Q: The target is a Sel1 domain protein repeat-containing protein from Sediminispirochaeta.

Target sequence: MLPREGFLKIGKTGNRPLSSSDRAALIRKGNEQYNSGNVELAKRIFITTGYSDGLIRVGDRCIENGDPLEALRLYWLASAPGKVDALLEQTASVIRRWLSEGE

Starting minibinder: MTLEELIKSNKELTAEHIKIAKEFFDMLDEMLKQPHLGGLRKKINELKEEIELLVKKYEKQQKKKKKKKQ

Folding the sequences together gives this model.
């Protein structure tokens, strides 16, 4: 089964799109939470808002923390094809090395 | 530090590496559902194939280890 819902919901639940002012307010809160060290809440806010710069920032942090799968997900959600491409190449080089070693 | 170095924290292929590789495989399947991947589609399919080979290599190694218990 595909994971479809990982959204952090602020306020009432539903299918309604965020207004531009609500989105901007959430992005400000997300940046505040990120800068305060609450990265998990910031990540959920950035996913909910589709804030590409925030998603990339958390994705870069995931790389530093050794979580490339979460980084790939965040870069994909950010519509950052350059980041996705680079991560896929790095992953492929590691997989190819493992395939050639330990034979 | 590179992704390569982060993944290599264990020097041999472990069950955790295979779990992560299988999770990558599933994520790559999700990405393939997008209609416009450009050059990424070929790269994604190649990586999926390489992950399948890696899983088979690991399974082969585990069978050799388990034969000692017989």

A: Every structure and binding outcome here comes from prediction, not measurement.

Q: Binder K33, in helix 2, has no steady contact with the target. Does K33→A send predicted binding up, down or leave it flat?

A: Flat. Alanine makes no steady contact either, which probably explains it. The starting design stays.

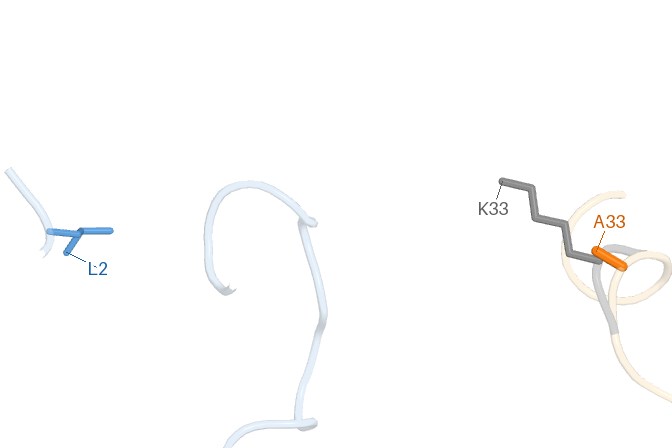
K33→A near target L2, with the old side chain gray, the new one orange and the target residue blue. Dashes in these pictures mark polar contacts in a single prediction; some don't hold up in repeat predictions, and the text doesn't count them.

Q: Binder T2 is a loop residue with no lasting target contact. How would a design carrying T2→N fare?

A: Likely on par with the start, so T2 stays. The binder shifts position, but asparagine finds no partner either.

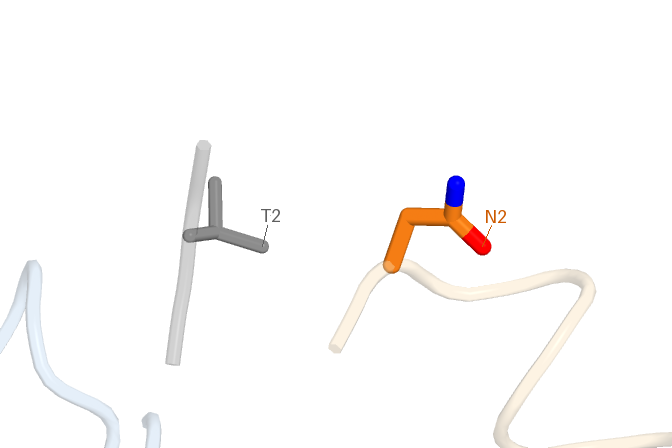
T2→N, with the old binder overlaid on the new pose.

Q: In helix 2, binder H17 touches target W98, and binder M31 touches target L72 and W76. Is binding worse after H17→L with M31→I, or not?

A: It is predicted to be far worse, and both are dropped. The binder can no longer be placed reliably, so contacts cannot tell which change is responsible.

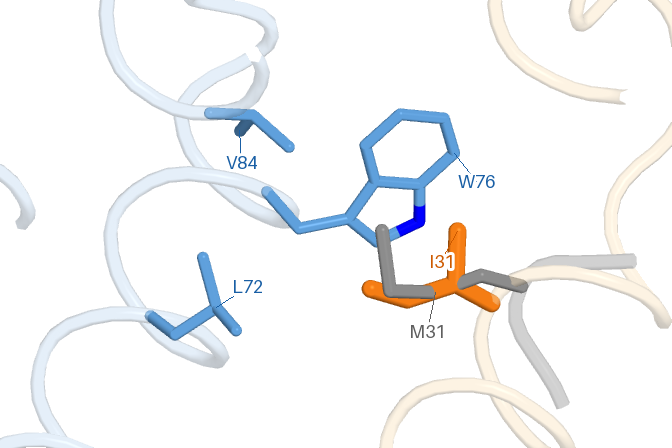
M31→I beside target L72, W76 and V84.

Q: Binder F24, also in helix 2, rests against target P68, L69, L72 and T91. Is F24→A favorable or unfavorable?

A: Strongly unfavorable in the prediction, with no dependable bound arrangement. Alanine's methyl group probably leaves this largely nonpolar patch unfilled. F24 stays.

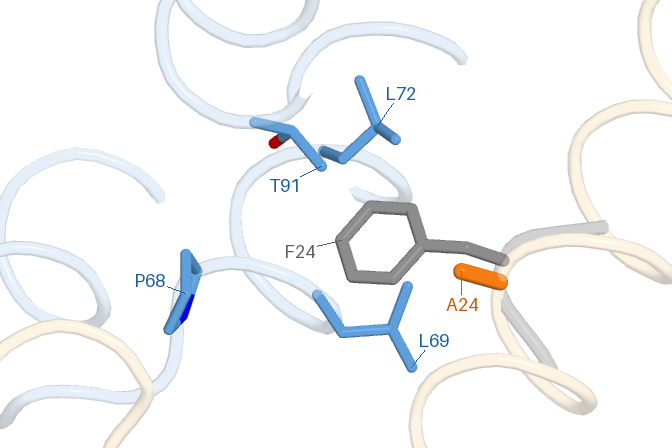
F24→A among target P68, L69, L72 and T91.

Q: Take H17→Q, next to target W98, together with F24→Y on that same patch. Up, down or flat?

A: Up, by prediction, making this the best design so far. The binder shifts, its Q17 still touching target W98 and its Y24 keeping target L69, L72 and T91 but not P68. Glutamine stays polar and tyrosine aromatic, which may suit these sites, but neither can be credited alone.

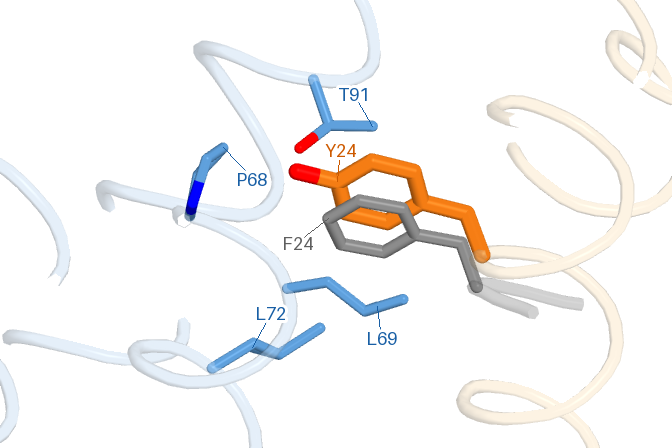
F24→Y among target P68, L69, L72 and T91.

Q: Starting from those contacts, how would the binder fare with Q17→E and Y24→I?

A: Likely worse than the best design so far, so neither is kept. Binder E17 still meets target W98, but binder I24 reaches only target T91. Losing the ring plausibly uncovers the target's leucines, though the new charge may also matter.

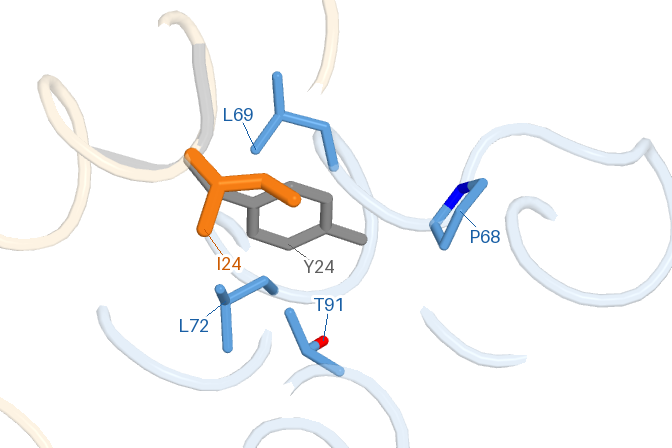
Y24→I among target P68, L69, L72 and T91.

Q: Binder L47, in helix 3, lies against target T91, A92 and I95. Does L47→A make a worse binder, or not?

A: A far worse one, as modelled, so L47 stays. Alanine holds none of those contacts, suggesting that leucine's nonpolar reach is needed to bridge to the target helix.

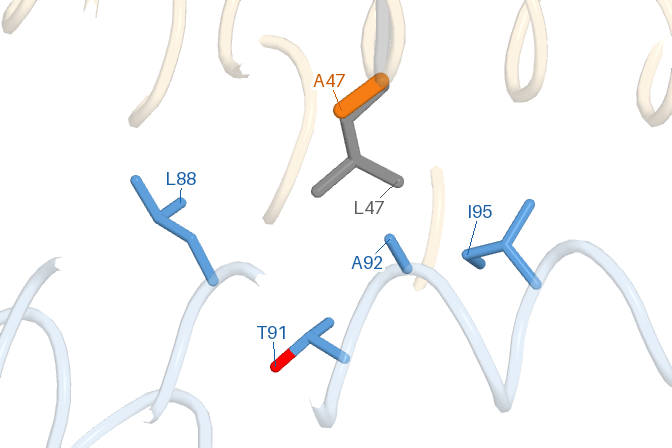
L47→A opposite target L88, T91, A92 and I95.

Q: Binder M27, in helix 2, touches target L69, L72, R73 and W76. Is M27→L favorable or unfavorable?

A: Predicted favorable, and it joins Q17 and Y24 in the best design so far. Leucine keeps all but target W76, while binder loop residue H36 now meets target W76 and S79 and hydrogen-bonds to that tryptophan's backbone. The shorter, less flexible leucine may fit the target's leucines while letting the loop settle.

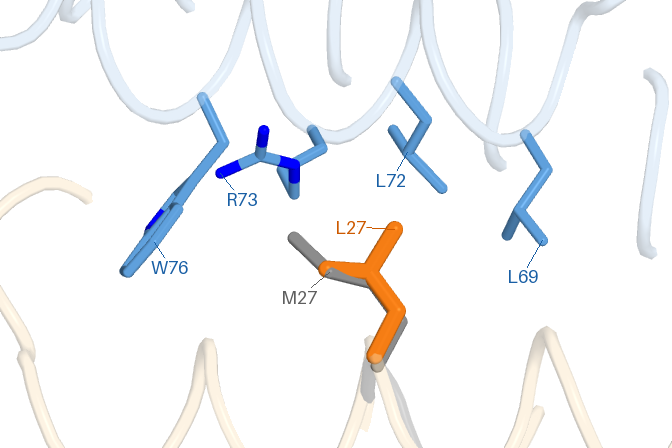
M27→L beside target L69, L72, R73 and W76.

Q: In that design, binder L3 and E4 in helix 1 have no steady target contact. Up, down or flat for L3→I with E4→F?

A: Flat in the prediction, and neither is carried forward. Binder I3 reaches target V94 and W98, and binder F4 reaches target P68, Q90 and V94. The contacts do not explain why this extra packing brings no gain.

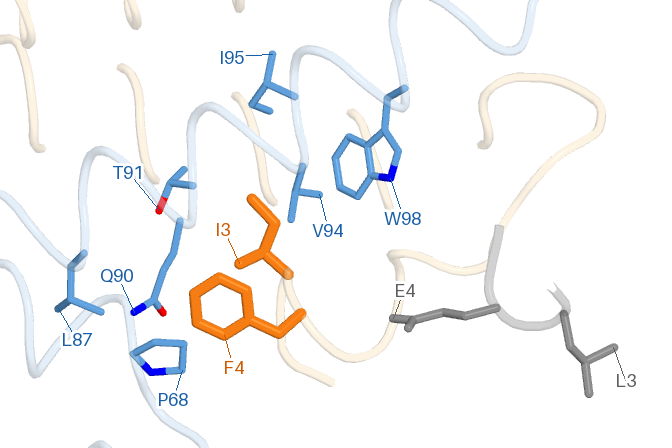
L3→I and E4→F near target P68, Q90, V94 and W98, with the old binder overlaid on the new pose.

Q: Binder K69, at the end of helix 3, has no regular partner on the target. How would K69→N fare?

A: Likely on par with the best design so far, which stands. Asparagine also appears to lie outside the interface.

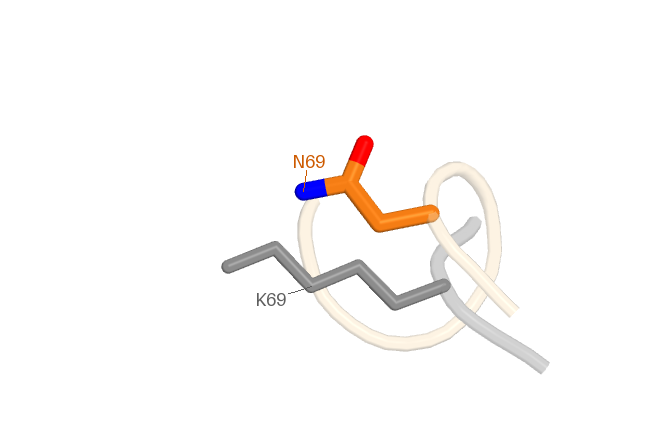
K69→N on the binder.

Q: Binder I44, in helix 3, touches target L88. Is binding worse after I44→M, or not?

A: It is computed to be worse, so I44 stays. Methionine still touches target L88, but the binder shifts, and its L47 loses target T91 and A92. The longer side chain may disturb neighboring packing.

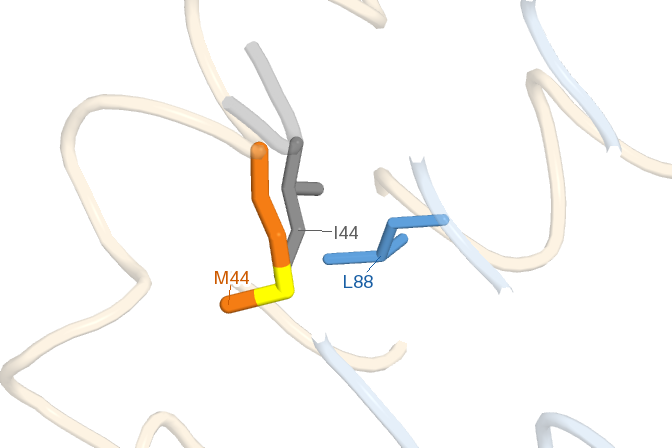
I44→M beside target L88.

Q: Binder E23, in helix 2, leans on target L69. Is E23→A favorable or unfavorable?

A: Neither; it is predicted to be neutral and is not kept. Alanine only grazes target L69, so that contact probably contributes little.

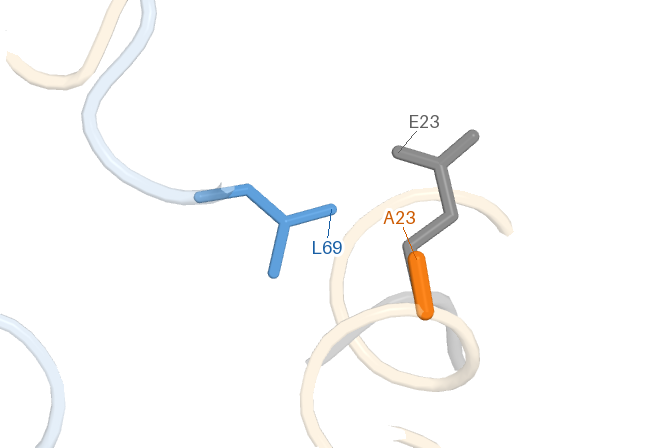
E23→A beside target L69.

Q: Binder L40, in helix 3, sits against target V84, D85 and L88. Up, down or flat for L40→Y?

A: Down, by prediction, so L40 stays. Tyrosine keeps those partners and adds target P81, hydrogen-bonding to its backbone, but binder H36 loses target W76 and S79. The bulkier ring may crowd the nearby binder loop.

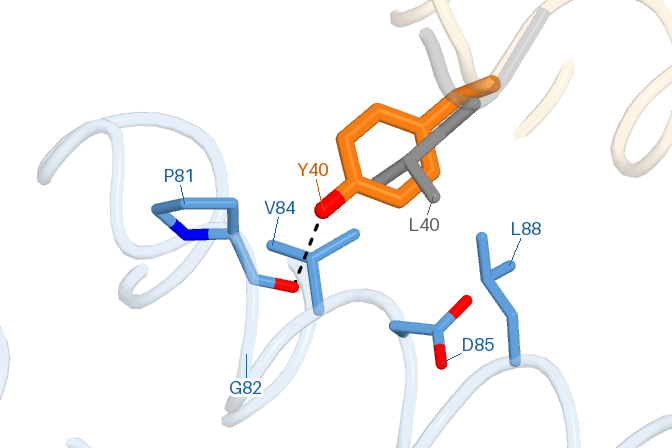
L40→Y near target P81, V84, D85 and L88.

Q: Binder Y24 now hydrogen-bonds to target L69's backbone as well as covering its patch, and binder L54, in helix 3, touches target W98 and L99. How would Y24→S with L54→I fare?

A: Likely far worse, with no trustworthy placement on the target, so both are dropped. Loss of the ring would fit the F24→A result, but isoleucine's different branching could contribute too.

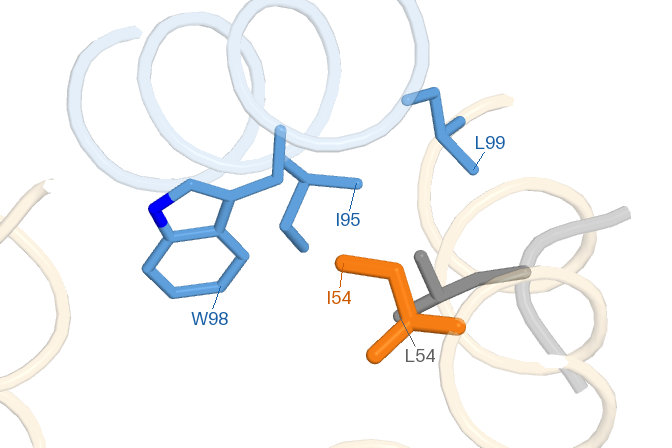
L54→I beside target I95, W98 and L99.

Q: Binder Q34, in a loop, touches target W76. Does Q34→M make a worse binder, or not?

A: It is expected to bind about the same, so Q34 stays. Methionine also lies on target W76, and binder H36 gains a hydrogen bond to target S79. Either long side chain seems able to cover the tryptophan.

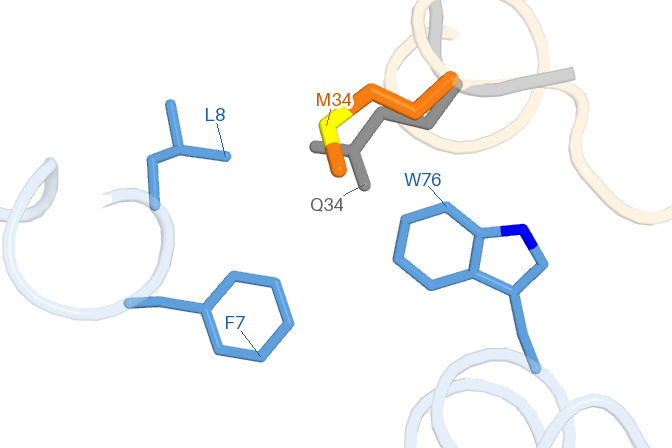
Q34→M near target F7, L8 and W76.

Q: In helix 3, binder E50 forms a salt bridge with target R96, and binder L54 meets target W98 and L99. Is E50→N with L54→N favorable or unfavorable?

A: Strongly unfavorable, as modelled, and neither is kept. Binder N50 touches target L99 and loses the salt bridge. Binder N54 keeps its neighbors and hydrogen-bonds to target I95's backbone. The lost charge pair, a polar amide on a greasy surface, or both could be responsible.

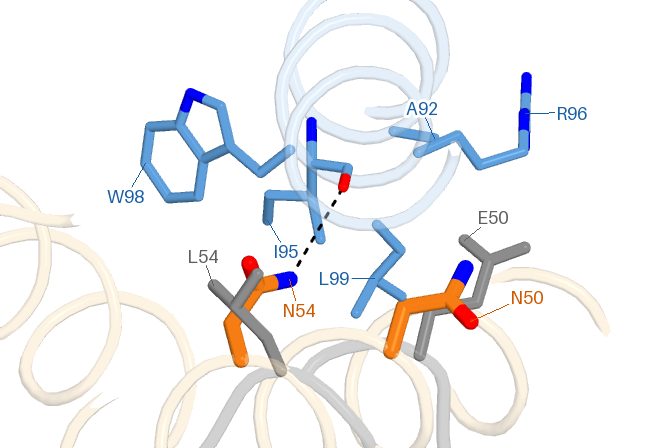
E50→N and L54→N opposite target I95, R96, W98 and L99.

Q: Which design is best overall?

A: The one carrying H17→Q, F24→Y and M27→L, which is predicted to bind far better than the start, with a confidently modelled interface.

Its sequence: MTLEELIKSNKELTAEQIKIAKEYFDLLDEMLKQPHLGGLRKKINELKEEIELLVKKYEKQQKKKKKKKQ

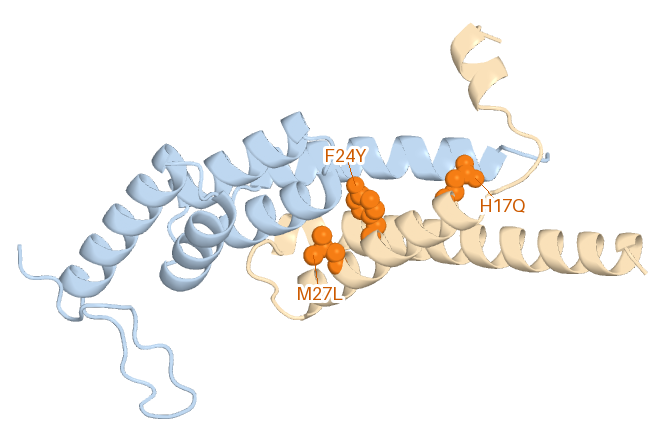
The final complex, with the target pale blue, the binder pale orange and the changed side chains as orange spheres.

Q: What does this target want from a binder?

A: The predictions favor well-fitted nonpolar packing from binder helices 2 and 3. In helix 2, that means an aromatic ring at position 24 over target L69, L72 and T91, and leucine at 27 against target L69, L72 and R73. Tyrosine at 24 does best in combination with glutamine at 17, which meets target W98.

In helix 3, they favor leucine at 40 and isoleucine at 44 around target L88, and especially leucine at 47 against target T91, A92 and I95. They also favor keeping binder E50, paired with target R96, and binder L54, on target W98 and L99, though neither is changed alone. Binder M31 and the following loop cover target W76.

They argue against shrinking binder positions 24 or 47, putting tyrosine at 40 or methionine at 44, and combining leucine at 17 with isoleucine at 31. The changes near the binder's ends and at 23, 33 and 34 make little predicted difference, and an added contact or hydrogen bond does not by itself mean a better design.